The binder covered a surface of the target where β-strands, carrying aromatic and charged side chains, lie beside a helix with both acidic and hydrophobic residues. The target was an RNA polymerase sigma-70 region 4 domain-containing protein from Microbacteriaceae, and the 90-residue minibinder met it mainly through its third and fourth helices. Nothing was measured: all structures and effects on binding described here were computed predictions.

Target sequence: MTTPRRLEATARRDGKWWFIQIPELDTVGQARRYNEIHEVATEVAALYLDVPEADVDVHVTVHASDQAEKLWEDAARAEEESRQAQQRSAQLRREAVRLARTEEYTYEAAAAAFGISRARVQQLEKDTARPRAHA

Starting binder: GLREQKEAILEKAELLERLAKERVNNGDQRPIDIALRYAKEAGDEAAAHFARRLKELRIGSAHALSNVVRMMEDSARDIQELIEELEAAQ

The two are predicted to dock like this:
């Protein structure tokens, strides 16, 4: 009939317990086991609102320690930096082939100079995956 | 023993429940300080840890006190279940 009220909660390890926060309600809870977190969050929210548990729908975001989460975020940043470096390398290789061609190197001569196949030289010359047509 | 611990927990939970219902603000101790003391005196480690965290966060509402009471009642229920298991094993 009625839609339960959606609430957001966070859960963090705190010694041998889990500490639960429900910021919208400015209230907190505690669970002993990971698999009890959602039940406890629901009970705390329902108690605060003075409603049946069926009338609340709590979504729990689980957090690691600040240090562990920072390492995870730093890893994601490192992955992005690697992707950007690969893109820069691909762009520079295309530029090198195109420059050699304007310097009148044949496809065969450019292939020898860069240590790649002639077909790869032709592919790099024609590749427009990242167009850099400056005016 | 287990029966004594269960009884101590329930006694302190009842006293704290009255504080939560009355929303006691008088006296020299804040309600959450009383909750922490009661949980510690009853030997309820989970309730004591929670009450300490409430104090550190300066959370002392009647709802927070009711949560401590519920945790202590759950602790007593767990002890009662353990007592029944041990008696059935005899």
């Amino acid at each position: 009939m009625t839609t339960p009220r959606r609430l957001e909660a966070t859960a963090r390890r705190d010694g041998k317990w889990w500490f639960i926060q429900i910021p919208e309600l400015d209230t907190v809870g505690q669970a002993r086991r990971y698999n009890e977190i959602h039940e406890v969050a629901t009970e705390v929210a329902a108690l605060y609102l003075d409603v049946p548990e069926a009338d609340v729908d709590v979504h729990v975001t689980v957090h690691a320690s600040d240090q562990a989460e920072k390492l995870w975020e730093d890893a994601a940043r490192a992955e992005e930096e690697s992707r950007q470096a690969q893109q820069r390398s691909a762009q520079l290789r295309r530029e090198a082939v195109r420059l050699a061609r304007t310097e009148e190197y044949t496809y065969e001569a450019a292939a020898a100079a860069f240590g790649i196949s002639r077909a790869r030289v032709q592919q790099l010359e024609k590749d427009t995956a990242r167009p850099r047509a400056h005016a | 023993g287990l029966r004594e611990q269960k009884e101590a927990i329930l006694e302190k939970a009842e006293l704290l429940e009255r504080l939560a219902k009355e929303r006691v603000n008088n006296g020299d101790q804040r309600p959450i300080d009383i909750a922490l003391r009661y949980a510690k005196e009853a030997g309820d480690e989970a309730a004591a840890h929670f009450a300490r965290r409430l104090k550190e966060l300066r959370i002392g509402s009647a709802h927070a006190l009711s949560n401590v009471v519920r945790m202590m009642e759950d602790s007593a229920r767990d002890i009662q279940e353990l007592i029944e298991e041990l008696e059935a094993a005899q």

Each variant was made from, and compared with, the best design up to that point, called the reference.

## Variant 1: Ala46

Valine in place of Ala46 was predicted to weaken binding greatly. This helix 3 alanine had rested against target Trp17 and made a backbone hydrogen bond to target Gln30. With valine, the binder could not be placed reliably. Probably the helix approached too closely here to accommodate a branched side chain, and alanine was kept.

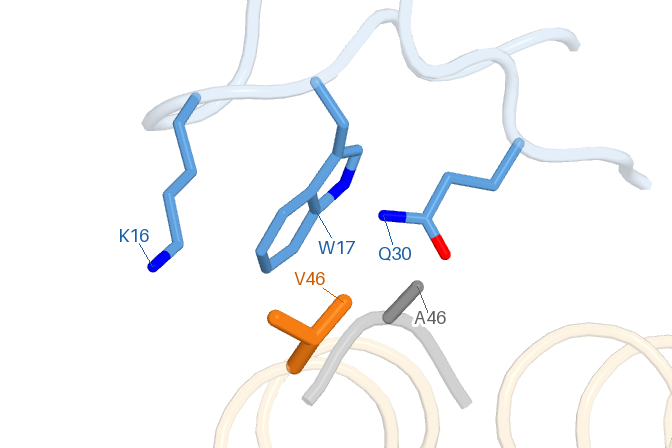
Valine (orange) in place of Ala46 (gray), with target Lys16, Trp17 and Gln30 in blue. Each close-up shows one of several predicted models, with close polar atoms joined by dashes; the text goes by what most predictions agree on, which may be fewer bonds.

## Variant 2: Glu45

With lysine in place of Glu45, the binder was expected to bind far more weakly than the reference. The glutamate, also on helix 3, had formed a salt bridge with target Lys16 and leaned on target Trp17. The variant gave no trustworthy arrangement to inspect, but repulsion between the lysines was a likely cause. Glutamate stayed.

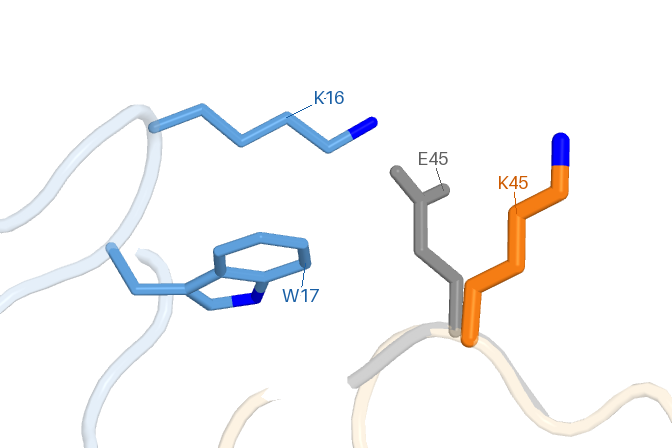
Lysine in place of Glu45, superimposed on the reference pose beside target Lys16 and Trp17.

## Variant 3: Asn67

The model estimated that leucine in place of Asn67 boosted binding. From helix 4, the asparagine had only grazed target Val28, Val44 and Leu47. Leucine settled against Val44, while binder His63 gained a hydrogen bond to target Thr27 and contact with Leu47. A nonpolar side chain presumably suited this greasy patch better than an amide, which is costly to bury without partners. This variant became the reference.

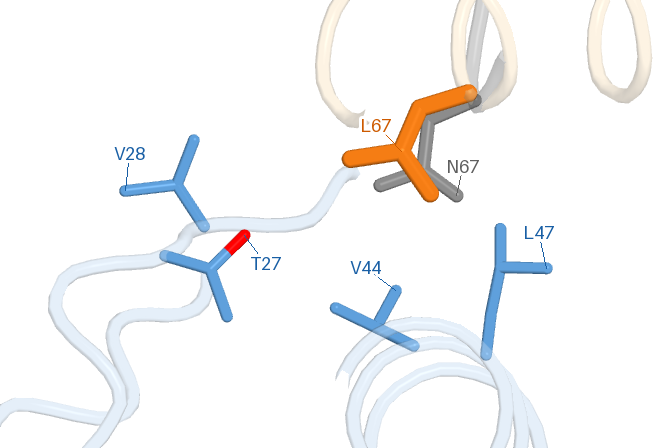
Leucine in place of Asn67, with target Thr27, Val28, Val44 and Leu47.

## Variant 4: Leu67

Engineering proline in place of Leu67 gave the target a much looser predicted partner. Leucine had packed against target Val44, whereas the proline variant had no dependable docked position. Proline lacks the amide hydrogen that a helix needs, so it probably distorted helix 4 as well as removing that packing. Leucine was retained.

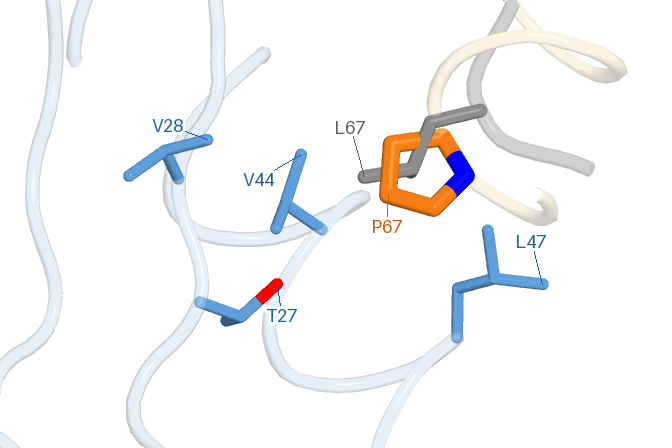
Proline in place of Leu67, with target Thr27, Val28, Val44 and Leu47.

## Variant 5: Asp74

Judged against the reference, the modelled hold was firmer with arginine in place of Asp74. The aspartate on helix 4 had made no lasting contact, but arginine formed salt bridges with Glu39 and Glu43 on the target helix. Binder Asp78 also paired with target Arg32, although binder Phe50 lost its backbone hydrogen bond to target Gln30. A long, positive side chain appeared to complement this acidic stretch, and Arg74 joined Leu67 in the reference.

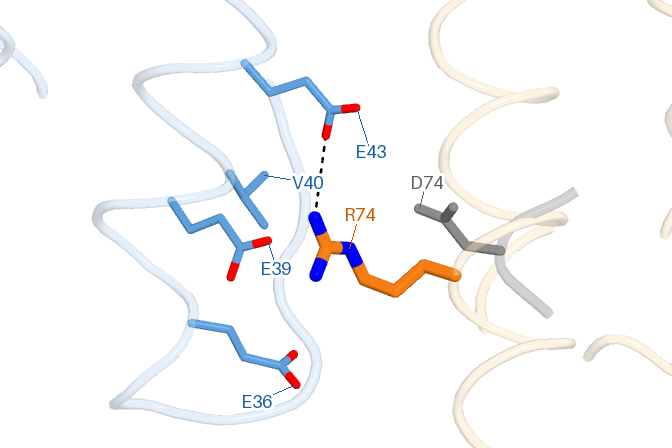
Arginine in place of Asp74, with target Glu36, Glu39, Val40 and Glu43.

## Variant 6: Leu54

Glycine in place of Leu54 weakened predicted binding. The leucine had only brushed target Val28, and glycine made no persistent contact, a difference that hardly explained the result. More likely, glycine made helix 3 floppier or removed packing within the binder. The change was dropped.

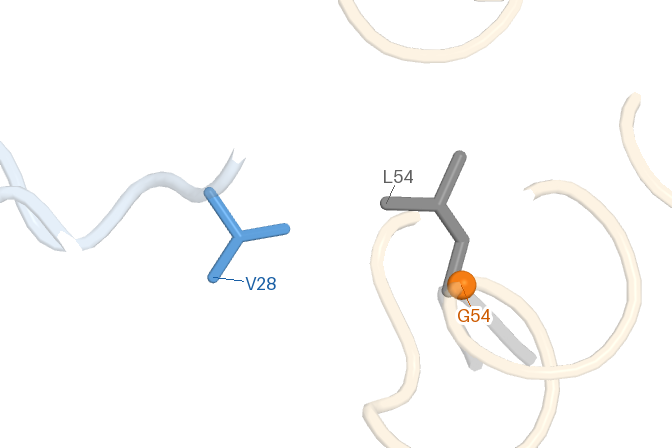
Glycine in place of Leu54, with target Val28.

## Variant 7: His63

The variant with methionine in place of His63 was expected to bind about as tightly as the reference. On helix 4, methionine preserved the histidine's packing against target Leu47 and Tyr48 but gave up the hydrogen bond to target Thr27. That suggested the packing mattered more than the bond, or that a more hydrophobic side chain made up for it. The reference kept histidine.

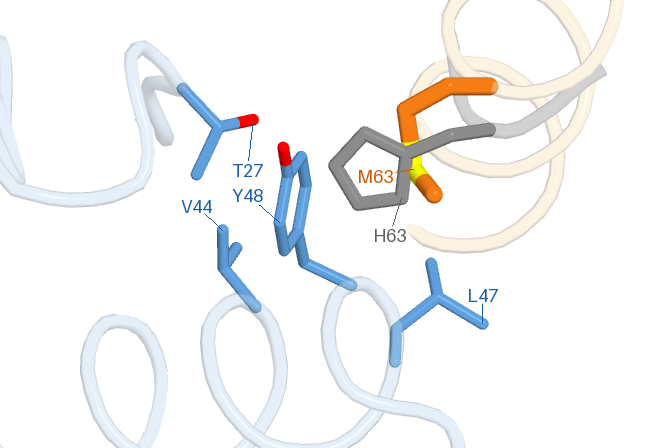
Methionine in place of His63, with target Thr27, Val44, Leu47 and Tyr48.

## Variant 8: Glu45

By the model's estimate, tryptophan in place of Glu45 left binding essentially unchanged. The salt bridge to target Lys16 disappeared and the new ring only skimmed target Trp17, while binder Ser66 and Arg70 gained contact with target Leu47. The bridge therefore seemed dispensable, which pointed to the added positive charge as the trouble with lysine. Glu45 remained.

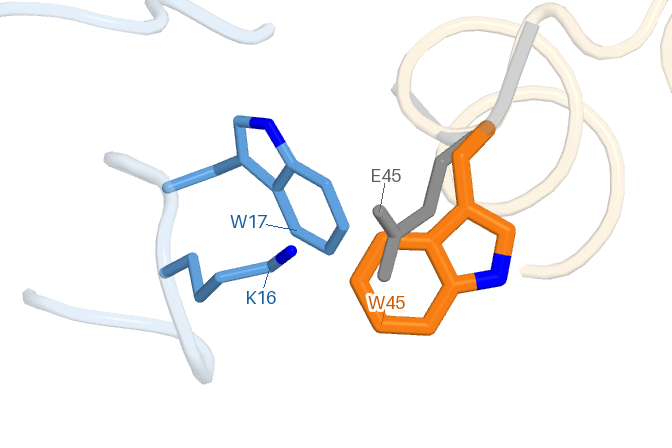
Tryptophan in place of Glu45, with target Lys16 and Trp17.

## Variant 9: Arg70

With proline in place of Arg70, the binder was predicted to be a looser partner. Arginine had lain against target Glu43 and formed a salt bridge with it; proline scarcely reached target Leu47. Binder His63 and Leu67 both lost their packing against Leu47, and Leu67 also left target Val44. New contacts from binder Phe50, Arg53 and His63 did not compensate. The missing charge pair and a disturbed helix 4 could both have contributed, and arginine stayed.

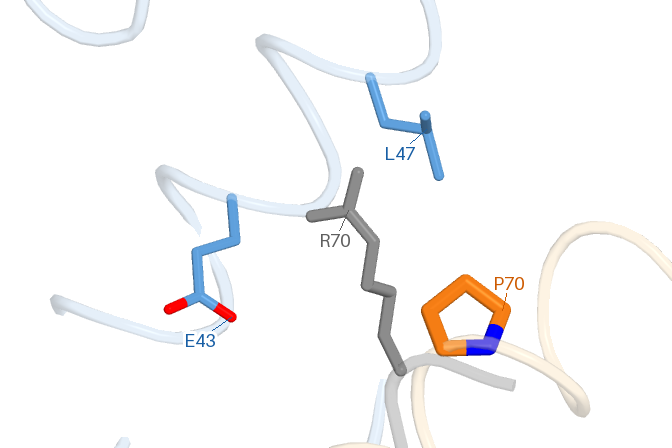
Proline in place of Arg70, with target Glu43 and Leu47.

## Variant 10: Val24

Proline in place of Val24 gave a firmer computed hold than the reference had. Neither residue made steady contact with the target from this binder loop. Elsewhere, binder Ser66 gained packing against target Leu47, and binder Arg74 against target Glu39 and Val40. Proline may have stiffened the loop and adjusted how the helices sat, though the contacts did not establish a mechanism. Pro24 was carried forward with Leu67 and Arg74.

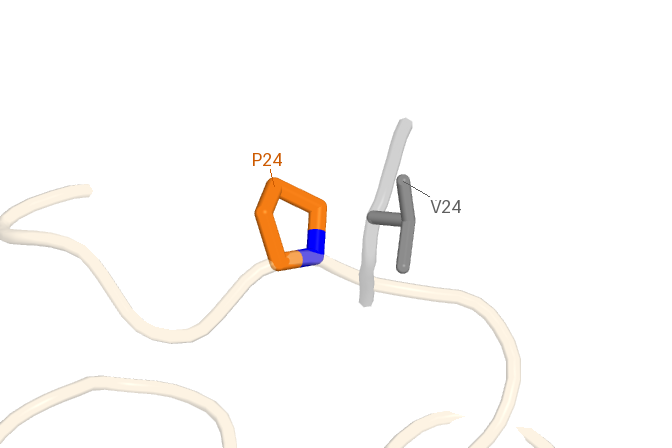
Proline in place of Val24, with no target residue near enough to be drawn.

## Variant 11: His49

Glutamate in place of His49 was predicted to weaken binding. The histidine on helix 3 had hydrogen-bonded to target Asp14 and rested on target Trp17. Glutamate kept the Trp17 contact but lost the bond, and binder Ser66 and Leu67 came away from target Leu47. A carboxylate cannot ordinarily donate a hydrogen bond to aspartate, so it was probably a poor substitute for the ring. Histidine was kept.

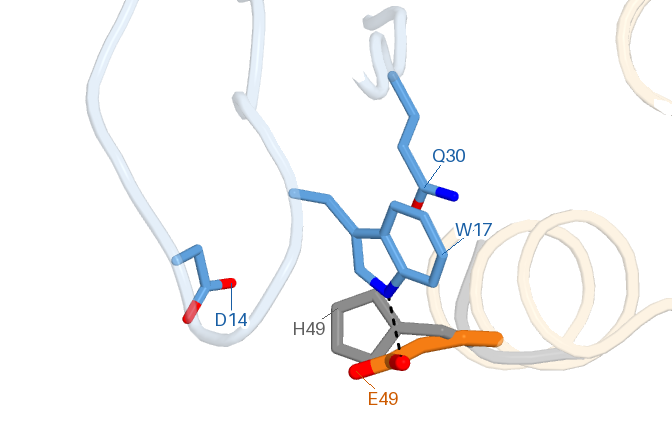
Glutamate in place of His49, with target Asp14, Trp17 and Gln30.

## Variant 12: Asp78

With glutamate in place of Asp78, binding was expected to be about as tight as in the reference. The helix 4 aspartate had formed salt bridges with target Arg32 and Arg33 while sitting near the like charge of target Glu36. Glutamate kept the Arg32 bridge, added packing there and remained near Glu36, but lost Arg33; binder Arg74 also lost packing against target Glu39. Gains and losses apparently cancelled, and aspartate stayed.

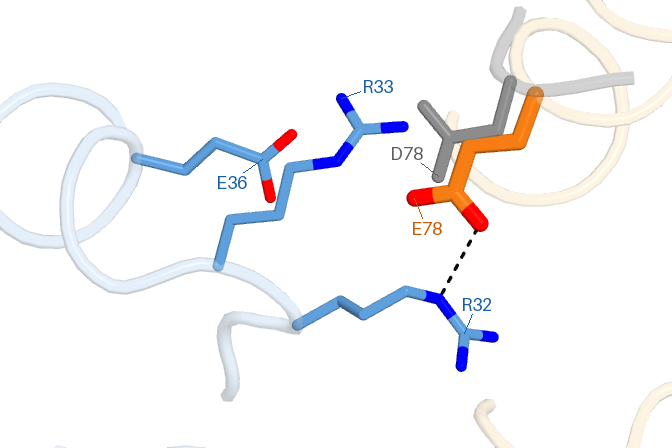
Glutamate in place of Asp78, with target Arg32, Arg33 and Glu36.

## Variant 13: Glu45

The model estimated that arginine in place of Glu45 diminished binding. The salt bridge to target Lys16 and the packing against target Trp17 gave way to a positive charge close to Lys16. Since tryptophan had been tolerated and both basic residues had not, repulsion was the simplest reading, although it did not explain why lysine fared worse. The change was not adopted.

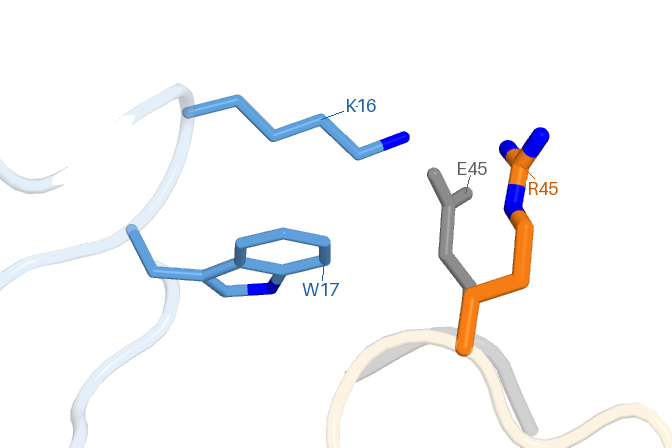
Arginine in place of Glu45, with target Lys16 and Trp17.

## Variant 14: His63

Putting tryptophan in place of His63 left the binder, in the prediction, about as tight a partner as before. Like histidine, tryptophan hydrogen-bonded to target Thr27 and lay against target Leu47 and Tyr48. However, binder Ser66 and Leu67 lost packing against Leu47, as did binder Arg70 against target Glu43. The site seemed to accept a larger ring without profiting from it, so histidine remained.

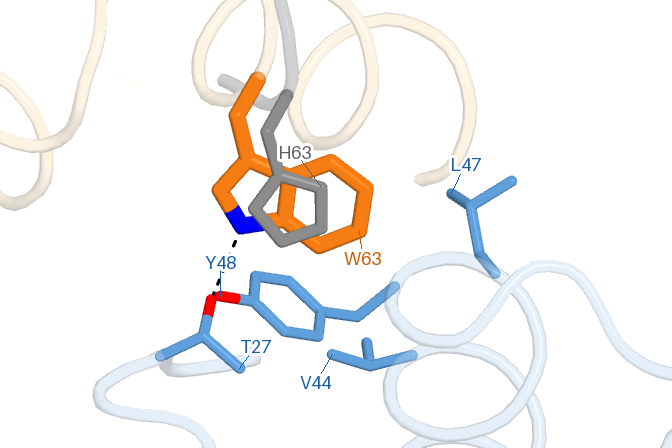
Tryptophan in place of His63, with target Thr27, Val44, Leu47 and Tyr48.

## Variant 15: Arg74

Relative to the reference, the modelled hold was looser with lysine in place of Arg74. Arginine had bridged target Glu39 and Glu43 while packing against Glu39 and Val40. Lysine paired with target Glu36 instead, and binder Asp78 lost both its bridge to target Arg33 and its proximity to Glu36. Positive charge alone seemed insufficient; arginine's broad guanidinium group was probably better at spanning the glutamates. It was retained.

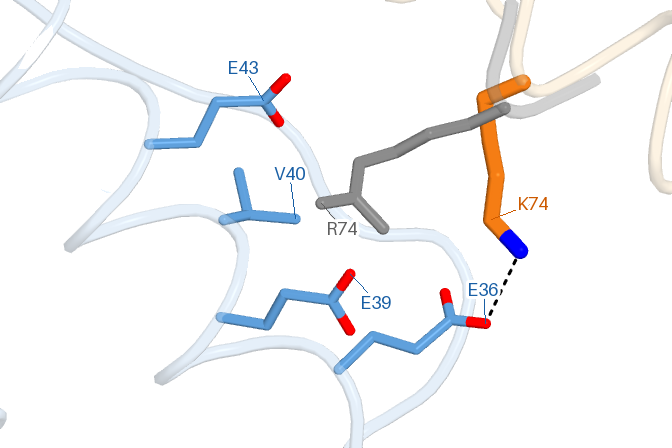
Lysine in place of Arg74, with target Glu36, Glu39, Val40 and Glu43.

## Variant 16: Arg74

Alanine in place of Arg74 weakened computed binding. The methyl group made no stable contact, forfeiting arginine's interactions with target Glu39, Val40 and Glu43. Binder Asp78 no longer sat near target Glu36, but any relief from repulsion was apparently too small to cover the loss. The reference was unchanged.

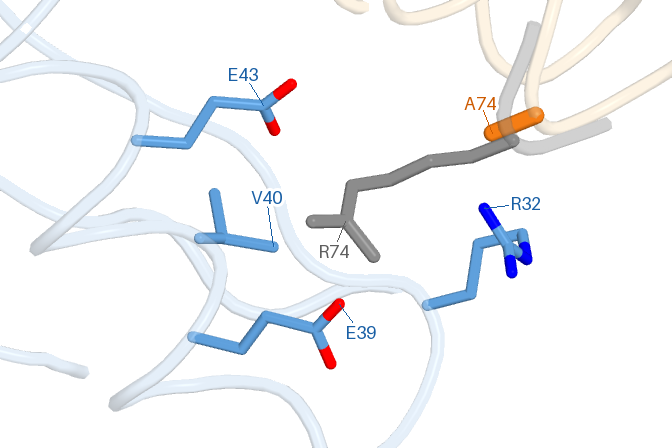
Alanine in place of Arg74, with target Arg32, Glu39, Val40 and Glu43.

## Variant 17: His49

The variant with lysine in place of His49 was expected to bind more weakly than the reference. Lysine replaced the hydrogen bond to target Asp14 with a salt bridge and still touched target Trp17, so the local contacts did not explain the decline. As with glutamate, binder Ser66 and Leu67 lost contact with target Leu47. With either charge disfavored, histidine's compact ring may have helped seat the whole binder, and it stayed.

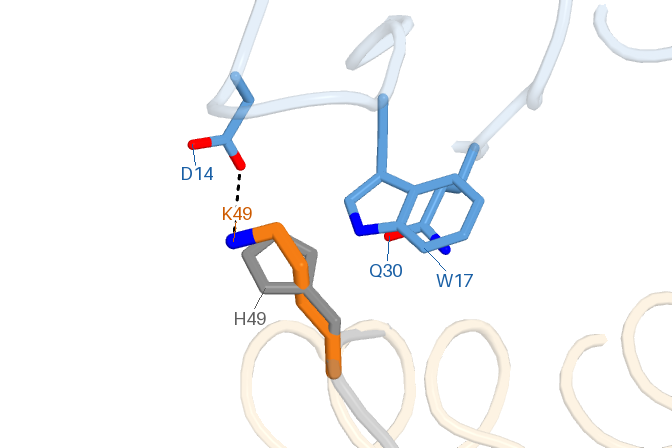
Lysine in place of His49, with target Asp14, Trp17 and Gln30.

## The resulting design

The best design was variant 10, with proline in place of Val24, leucine in place of Asn67 and arginine in place of Asp74. Its predicted binding was far better than that of the starting binder, and its interface was modelled with confidence.

Final binder: GLREQKEAILEKAELLERLAKERPNNGDQRPIDIALRYAKEAGDEAAAHFARRLKELRIGSAHALSLVVRMMERSARDIQELIEELEAAQ

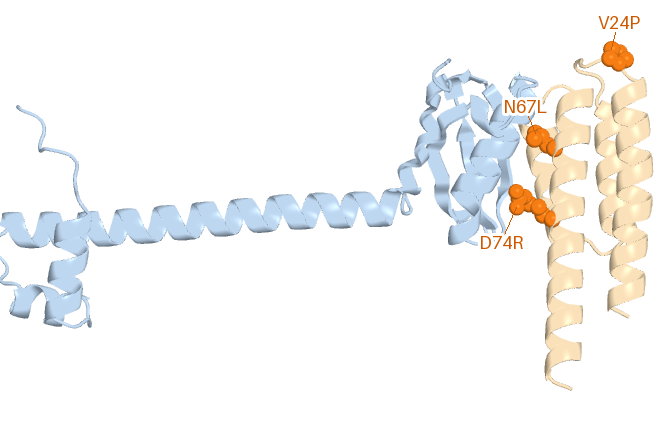
The whole final complex, with the target in pale blue, the binder in pale orange and the side chains that differ from the start as orange spheres.

## What the predictions favored

Against the target's strands, the predictions favored a closely seated helix 3, with a small alanine at binder position 46 beside target Trp17 and Gln30, and histidine at 49 meeting target Asp14 and Trp17. Binder position 45 accepted glutamate or tryptophan. Binder Phe50, Arg53 and Leu57, with Met71 from helix 4, also covered the strands but were never varied.

Along helix 4, they favored hydrophobic leucine at 67 against target Val44 and Leu47, and arginines at 70 and 74 facing the acidic patch of target Glu39 and Glu43. Either acidic residue served at binder position 78 near target Arg32, and histidine, methionine or tryptophan served at 63 against target Leu47 and Tyr48. Away from the interface, proline was preferred to valine at binder loop position 24.

In the binder, the predictions argued against positive charge at 45, valine at 46, glutamate or lysine at 49, lysine or alanine at 74, and helix-disrupting residues such as glycine at 54 or proline at 67 and 70.